# Designing a nanobody against a KTSC domain-containing protein

The target is a KTSC domain-containing protein from Sphingobacterium: MMNFNRKFEHTVDGKQILFDVTYDPSTHHFQVLENGQEVGYLLKFDMTQRVWSTEGTVEPALPAEELALLVQKNFGHFV

The starting nanobody, numbered sequentially rather than by an antibody scheme: QVQLVESGGGLAQAGGSLRLSCAASGRTFSNYLMAWFRQPPGKEREFVAAGIWSGGETYYADSVKGRFTISRDNAKNTVYLQMNSLKPEDTAVYYCAADDNPLLIILPGYRYWGQGTQVTVSS

Structure prediction before any mutation:
Amino acid sequence: MMNFNRKFEHTVDGKQILFDVTYDPSTHHFQVLENGQEVGYLLKFDMTQRVWSTEGTVEPALPAEELALLVQKNFGHFV
Amino acid sequence: QVQLVESGGGLAQAGGSLRLSCAASGRTFSNYLMAWFRQPPGKEREFVAAGIWSGGETYYADSVKGRFTISRDNAKNTVYLQMNSLKPEDTAVYYCAADDNPLLIILPGYRYWGQGTQVTVSS
Repeated sequence: MMNFNRKFEHTVDGKQILFDVTYDPSTHHFQVLENGQEVGYLLKFDMTQRVWSTEGTVEPALPAEELALLVQKNFGHFV
Repeated sequence: QVQLVESGGGLAQAGGSLRLSCAASGRTFSNYLMAWFRQPPGKEREFVAAGIWSGGETYYADSVKGRFTISRDNAKNTVYLQMNSLKPEDTAVYYCAADDNPLLIILPGYRYWGQGTQVTVSS
């Protein structure tokens, strides 16, 4: 069974934030929850405009491009 | 204009090995993200491995970590996928992909794709 959820911590402006991220392989979007919040945001890549963005009412702790790198690093293994 | 041509696919037994090649032509690729994706029968295309052409970081799907290795030979403009400890679940058409956006990593929105090469692993 593939694991599409990752939890990891990252420091932003001196504060450690717990990221709880779920990847949807059918849409290629990432659902992000910060610090155990019940509502989060969607991190997505627009295939036509070729830009990363976030969608939702919760303000992300990081800009979309920084989130994109951070999130994807936690779904792969670095060598 | 970029062209990618995969080769090296074929039949293998579980536990065996294959090495895929992706010959690239066209522009200089020094900052390109190069990747392998695969499409198992009846499933969507899924990420396998990626790396920056000029070296540095590499990335692997959990399902292939420790078994597959992405590498390059800059003199031959070729990217490789060494596949060891093959499993029947590795059966798929394998695609080489490239993009100048280094943030695509696991996403299938790469601009350039090869034609694919079939890998079949029997038990």

Every structure and binding effect described here is a computer prediction, not a measurement.

## CDR2 beside Val79 and CDR3 beside Gln72

The binder's Thr58, in CDR2, only grazes the target's His77, Phe78 and Val79. True or false: the T58V variant and its parent, the starting design, are predicted to bind about equally?

True, and the parent stays. Valine has threonine's shape with a methyl in place of the hydroxyl. It rests against the target's Val79, but that small nonpolar contact seems to add little.

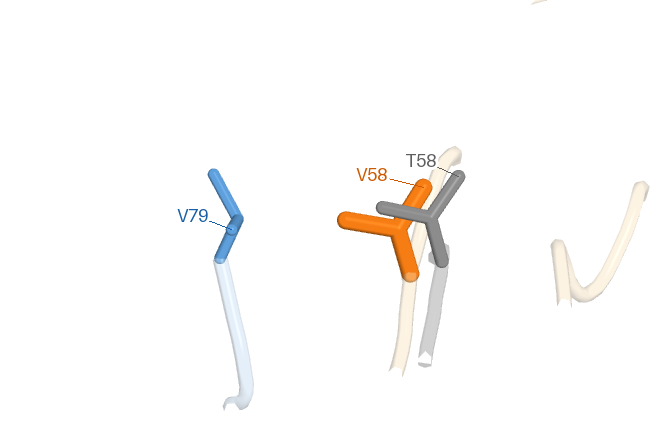
T58V beside the target's Val79, with the old side chain in gray, the new one in orange and the target's residues in blue. Here and below, any dashes link polar atoms that lie close in one sampled model; the description keeps to bonds found in a majority of the models.

In CDR3, the binder's Ile105 leans on Gln72, in a target helix. Does predicted binding survive I105D intact?

No, it weakens sharply, and the swap is dropped. The variant has no reliable modelled placement on the target. Aspartate probably fails to replace the nonpolar surface of isoleucine, and its charge is costly to shield from water.

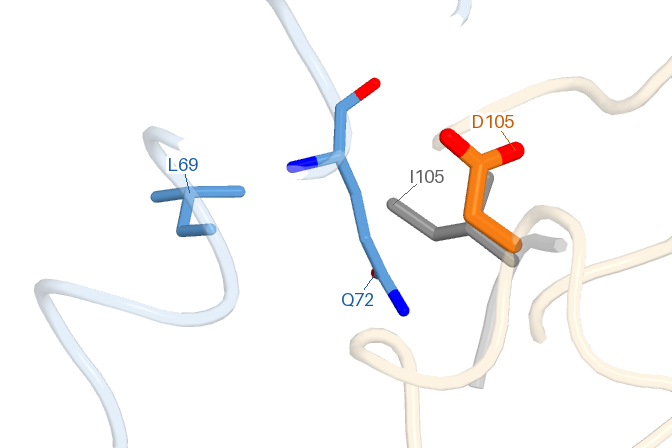
I105D with the target's Leu69 and Gln72.

Back at the binder's Thr58, with its faint touch on the target's His77, Phe78 and Val79, would T58N count as an affinity-maturing change?

Yes, predicted affinity improves, and this variant becomes the parent. Asn58 forms a backbone-to-backbone hydrogen bond with the target's Val79. Any side chain's role in such a bond is indirect: threonine and valine both branch right beside the backbone, and asparagine, which does not, may let the chain settle closer to the target strand.

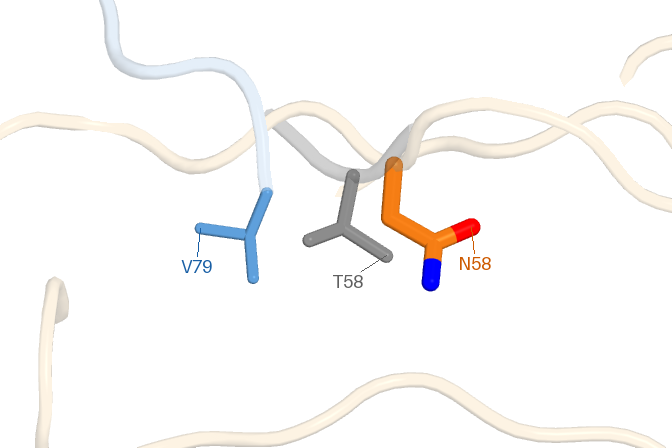
T58N beside the target's Val79.

## CDR3 against Phe45

The binder's Leu104 sits against the ring of Phe45, on a target strand. Is binding expected to be tighter or looser after L104K?

Much looser, so the parent stays. No dependable complex emerges. Lysine likely puts a charge where a nonpolar group is needed, and the target's nearby Arg50 may repel it.

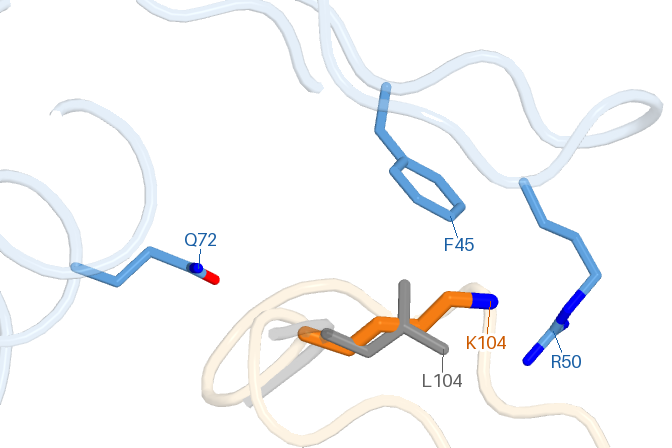
L104K with the target's Phe45, Arg50 and Gln72.

L104D gives the same leucine, the partner of the target's Phe45, the opposite charge. What does it do to the modelled interaction?

It loosens it severely and is discarded. Again the binder's position is uncertain. With both charges faring badly, the loss of nonpolar packing is a likelier explanation than the sign of the charge.

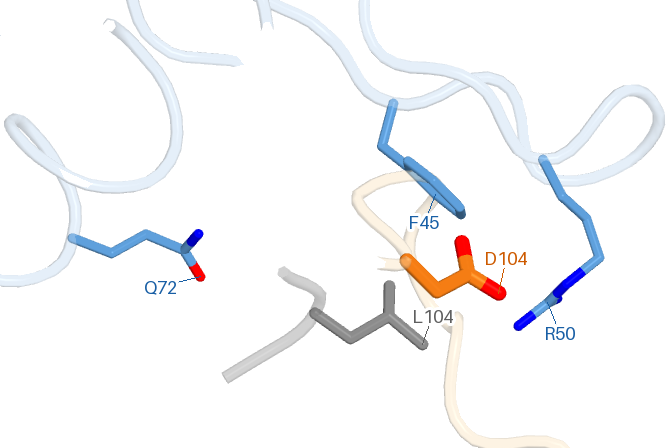
L104D, laid onto the parent's pose, with the target's Phe45, Arg50 and Gln72.

L104Y offers the target's Phe45 an aromatic ring in place of the leucine it touches. Is it true that this variant and the parent bind about equally in the prediction?

No, the variant is predicted to bind far worse and is set aside. It has no trustworthy pose to inspect. Aromatic rings often pair well, but tyrosine's bulk or its hydroxyl may not suit this spot.

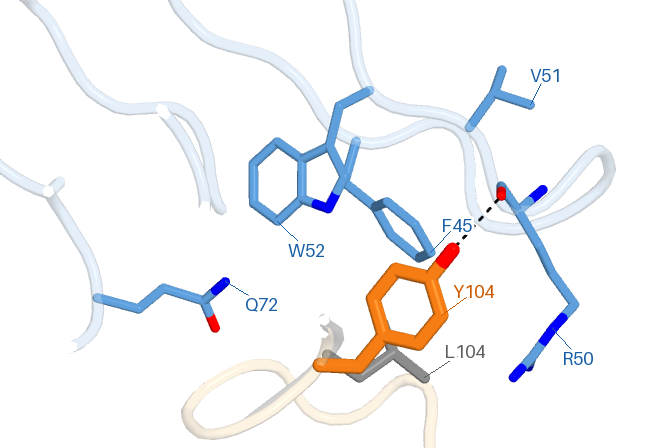
L104Y with the target's Phe45, Arg50, Val51, Trp52 and Gln72.

L104F replaces that leucine against the target's Phe45 with a purely nonpolar ring. Does computed binding come through intact?

No, it falls steeply, with no convincing pose, and Leu104 stays. The hydroxyl therefore cannot be tyrosine's whole problem. Together these swaps suggest that the site needs leucine's compact, branched shape as well as its nonpolar character.

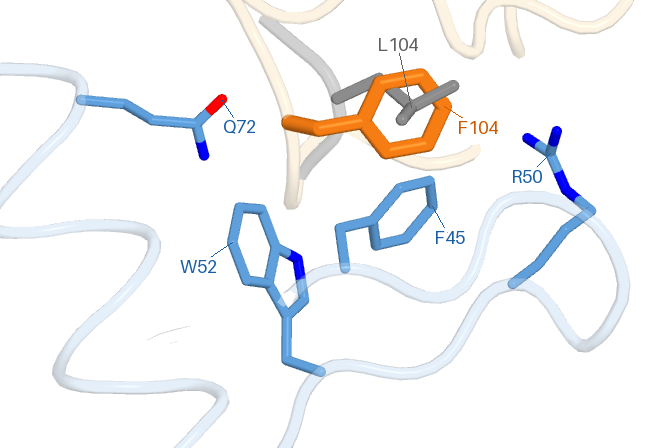
L104F with the target's Phe45, Arg50, Trp52 and Gln72.

## CDR2 over Phe78

The binder's Tyr59, in CDR2, lies against the target's Phe78. Would Y59L be expected to mature affinity?

Yes, the predicted affinity rises, and the new parent carries T58N + Y59L. Leu59 keeps the contact with the target's Phe78 and also reaches Lys73, Gly76 and His77. The smaller side chain touches more of the target, probably because it nestles where the helix gives way to a loop and strand, a place a flat ring fits less well.

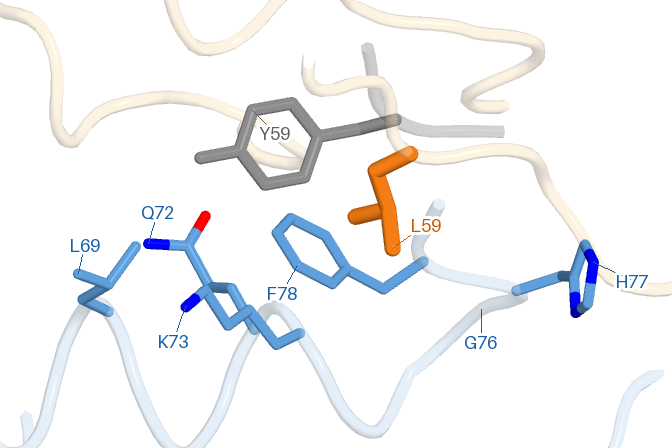
Y59L with the target's Leu69, Gln72, Lys73, Gly76, His77 and Phe78.

## CDR3 from Phe30 to Arg50

The binder's Asn101 just brushes the target's Phe45 and Arg50. Tighter or looser predicted binding after N101E?

Far looser, and the swap is not kept. Glu101 presses on the target's Phe45, while the binder's Leu107 loses its own contact with that ring. No salt bridge with the target's Arg50 appears. The likely cost is a charged group intruding on nonpolar packing.

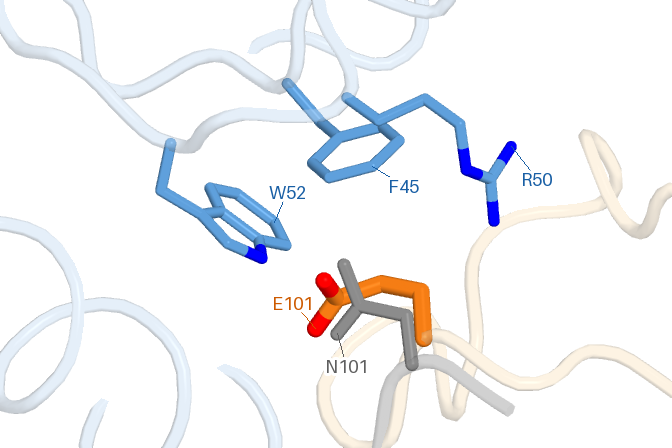
N101E with the target's Phe45, Arg50 and Trp52.

The binder's Ile106 nestles against the target's Phe30, Gln72 and Phe75, and its backbone hydrogen-bonds to Gln72. What does I106T do to the computed interaction?

It loosens it greatly, so isoleucine stays. The variant cannot be placed with confidence. Threonine branches like isoleucine but is shorter and polar, so it probably covers the target's aromatic rings poorly.

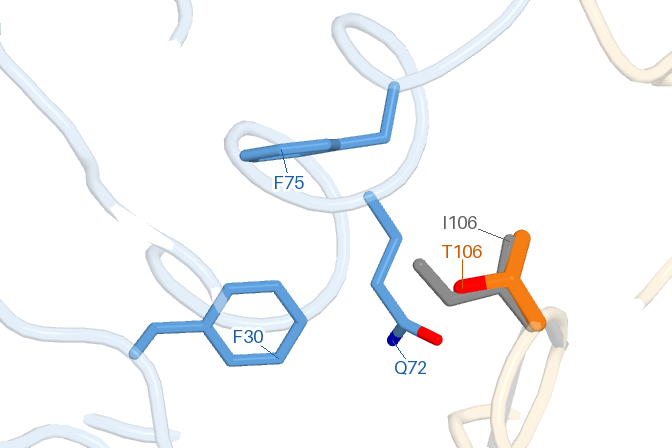
I106T, laid onto the parent's pose, with the target's Phe30, Gln72 and Phe75.

The binder's Asp99 forms a salt bridge with the target's Arg50. True or false: the D99K variant is predicted to bind about as well as the parent?

False; predicted binding is far worse, and the parent stands. No credible pose is found. Reversing the charge presumably removes the attraction and sets two positive groups near each other.

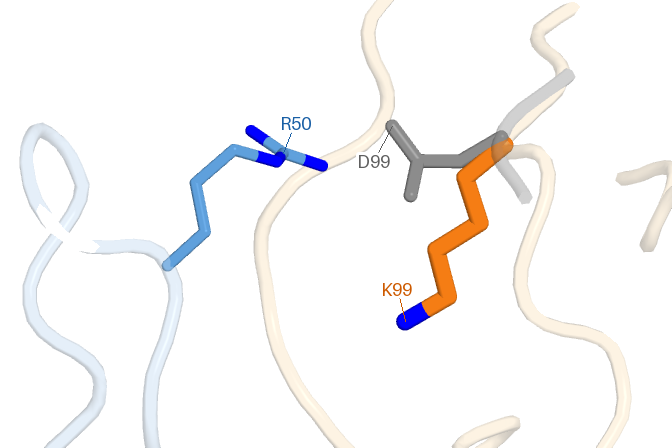
D99K, laid onto the parent's pose, with the target's Arg50.

The binder's Leu103 touches the target's Trp52, Glu65 and Leu69, while its backbone hydrogen-bonds to Trp52 and Gln72. Does modelled binding survive L103S intact?

No, it weakens, though not drastically, and the swap is left behind. Ser103 hydrogen-bonds to the target's Trp52 and Glu65, still touches Leu69 and keeps the backbone bond to Gln72. These bonds apparently do not repay the lost packing, perhaps because polar groups must give up bonds to water to make them.

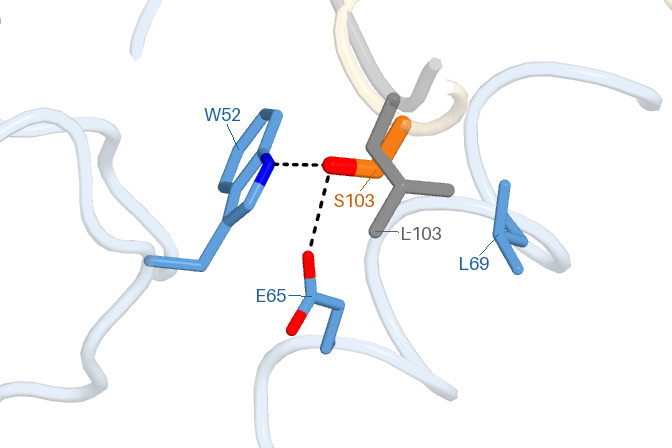
L103S with the target's Trp52, Glu65 and Leu69.

The binder's Gly109 has no side chain and hardly meets the target's Met47 and Arg50. Would G109F be an affinity-maturing change in the prediction?

Yes, computed affinity improves, and the parent now carries T58N + Y59L + G109F. Phe109 lies against the target's His28, Phe45 and Met47, and its backbone hydrogen-bonds to Arg50. The ring probably fills space that glycine leaves empty, covering a largely nonpolar patch of the target.

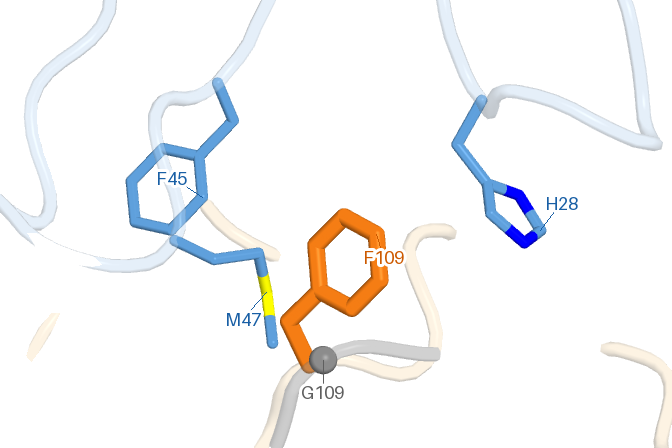
G109F with the target's His28, Phe45 and Met47.

## CDR2 and CDR3 on either side of Gln72

The binder's Leu59 spans the target's Lys73, Gly76, His77 and Phe78. Is modelled binding tighter or looser after L59N?

Much looser, so leucine stays. Asn59 holds on to only the target's Phe78, and the binder's Ile52 loses its contact with that same ring. Asparagine is close to leucine in size, which suggests that nonpolar character matters here along with fit.

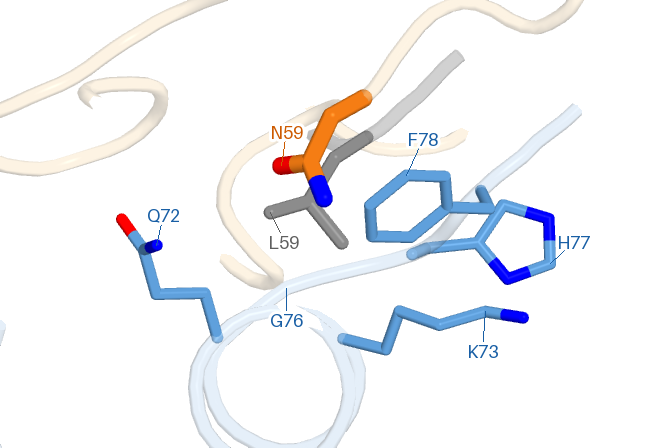
L59N with the target's Gln72, Lys73, Gly76, His77 and Phe78.

The binder's Leu107 sits among the target's Tyr23, Phe30 and Trp52. What is L107P predicted to do to the interaction?

It loosens it drastically and is dropped. The modelling settles on no reliable arrangement. Proline has less reach toward the aromatic rings, and it also restricts the backbone and removes an amide hydrogen, so both packing and loop shape may suffer.

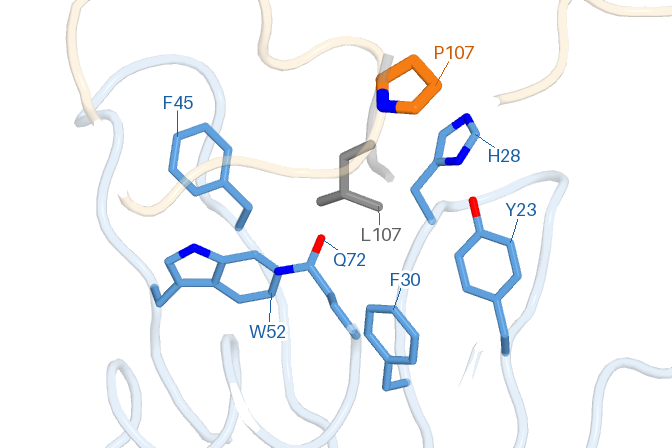
L107P, laid onto the parent's pose, with the target's Tyr23, His28, Phe30, Phe45, Trp52 and Gln72.

L59R puts a long, positive side chain where the binder's leucine meets the target's Lys73, Gly76, His77 and Phe78. Is it true that variant and parent are expected to bind about equally?

No, the variant is predicted to bind far worse, and the parent is retained. Like asparagine, Arg59 touches only the target's Phe78, and the binder's Ile52 again loses that ring. Repulsion from the target's Lys73 may contribute, but the shared pattern points to the loss of a snug nonpolar fit.

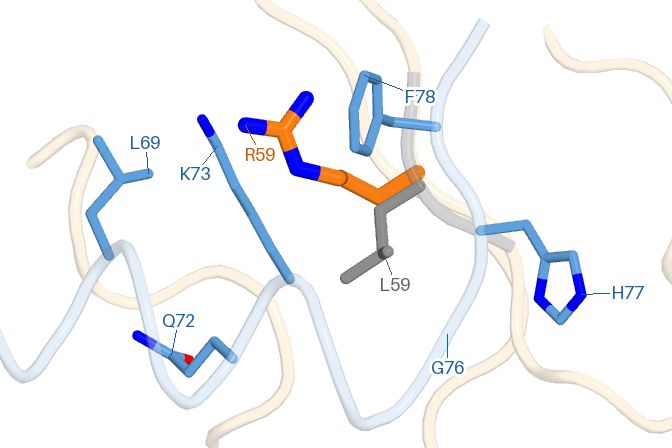
L59R with the target's Leu69, Gln72, Lys73, Gly76, His77 and Phe78.

In the current parent, the binder's Ile106 contacts the target's Phe30 and Gln72 and keeps its backbone bond to Gln72. Does predicted binding survive I106E intact?

No, it weakens severely, and the swap is discarded. No well-defined complex results. Glutamate is longer than threonine, but it would likely bring a water-loving carboxylate up against the target's Phe30.

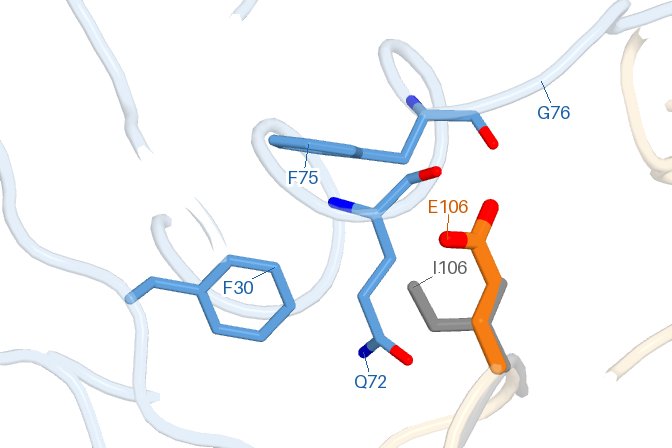
I106E, laid onto the parent's pose, with the target's Phe30, Gln72, Phe75 and Gly76.

I106R places a positive charge at that same contact with the target's Phe30 and Gln72. Would it be expected to mature affinity?

No, it erodes predicted affinity heavily, and Ile106 stays. The pose is again uncertain. Arginine can stack on aromatic rings, but with neutral polar, negative and positive replacements all faring badly, this site appears to need a hydrocarbon side chain.

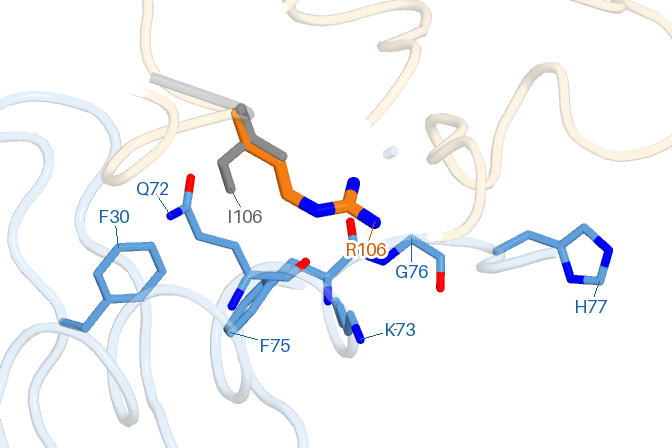
I106R, laid onto the parent's pose, with the target's Phe30, Gln72, Lys73, Phe75, Gly76 and His77.

The binder's Ile105 still rests on the target's Gln72. Tighter or looser computed binding after I105N?

Far looser, and the parent stays. Asn105 only skims the target's Leu69 and Gln72. Contacts elsewhere go too: the binder's Ile52, Leu59 and Leu103 lose the target's Phe78, Lys73 and Leu69, respectively. Since neutral asparagine fares badly just as aspartate does, charge alone is not the explanation. Isoleucine's nonpolar bulk probably helps seat both loops against the target.

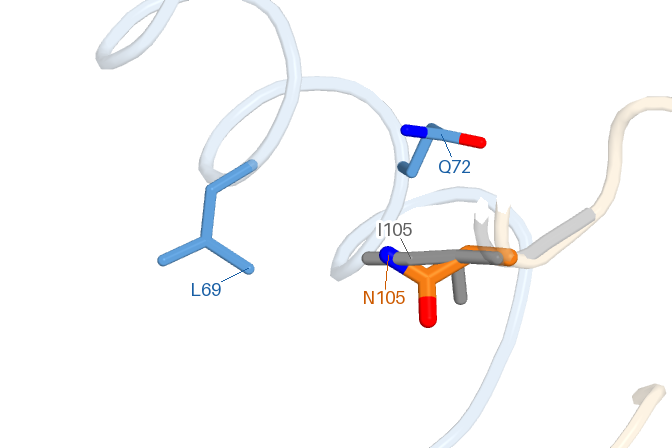
I105N with the target's Leu69 and Gln72.

## The interface as a whole

The best design carries T58N + Y59L + G109F. It is predicted to bind far better than the starting nanobody, with a confidently modelled interface.

Its sequence is: QVQLVESGGGLAQAGGSLRLSCAASGRTFSNYLMAWFRQPPGKEREFVAAGIWSGGENLYADSVKGRFTISRDNAKNTVYLQMNSLKPEDTAVYYCAADDNPLLIILPFYRYWGQGTQVTVSS

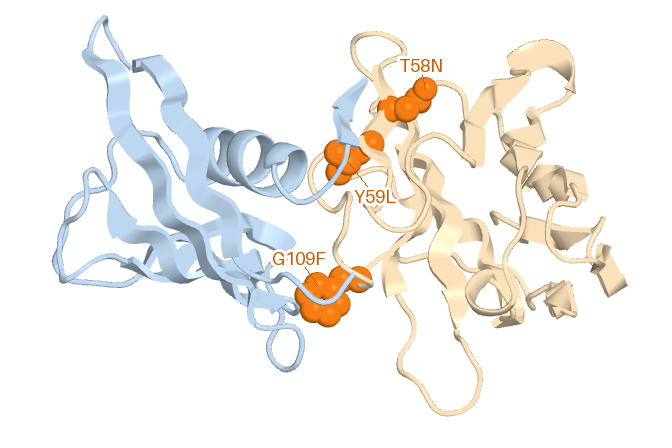
The whole final complex, with the target in pale blue, the binder in pale orange and the side chains that differ from the start as orange spheres.

The predictions favor a nonpolar CDR3 fitted to the target's aromatic strands and neighboring helix. The binder's Leu103 meets the target's Trp52 and Leu69, Leu104 meets Phe45, Ile105 and Ile106 lean on Gln72, and Ile106 and Leu107 cover Phe30. Binder position 109 benefits from a phenylalanine reaching the target's His28, Phe45 and Met47, while position 99 favors an aspartate paired with the target's Arg50.

In CDR2, the predictions favor asparagine at 58, with its backbone bonded to the target's Val79, and leucine at 59, tucked between the target's Lys73 and Phe78. The binder's framework adds a backbone bond from Tyr60 to the target's His77 and a salt bridge from Asp62 to the target's Arg6, though no swap tests either.

In the binder, the predictions argue against polar or charged side chains at 59 and from 103 to 106, aromatic rings at 104, proline at 107, glutamate at 101 and lysine at 99. They favor nonpolar side chains matched in shape to each site: a ring helps at 109, while leucine does better than a ring at both 59 and 104.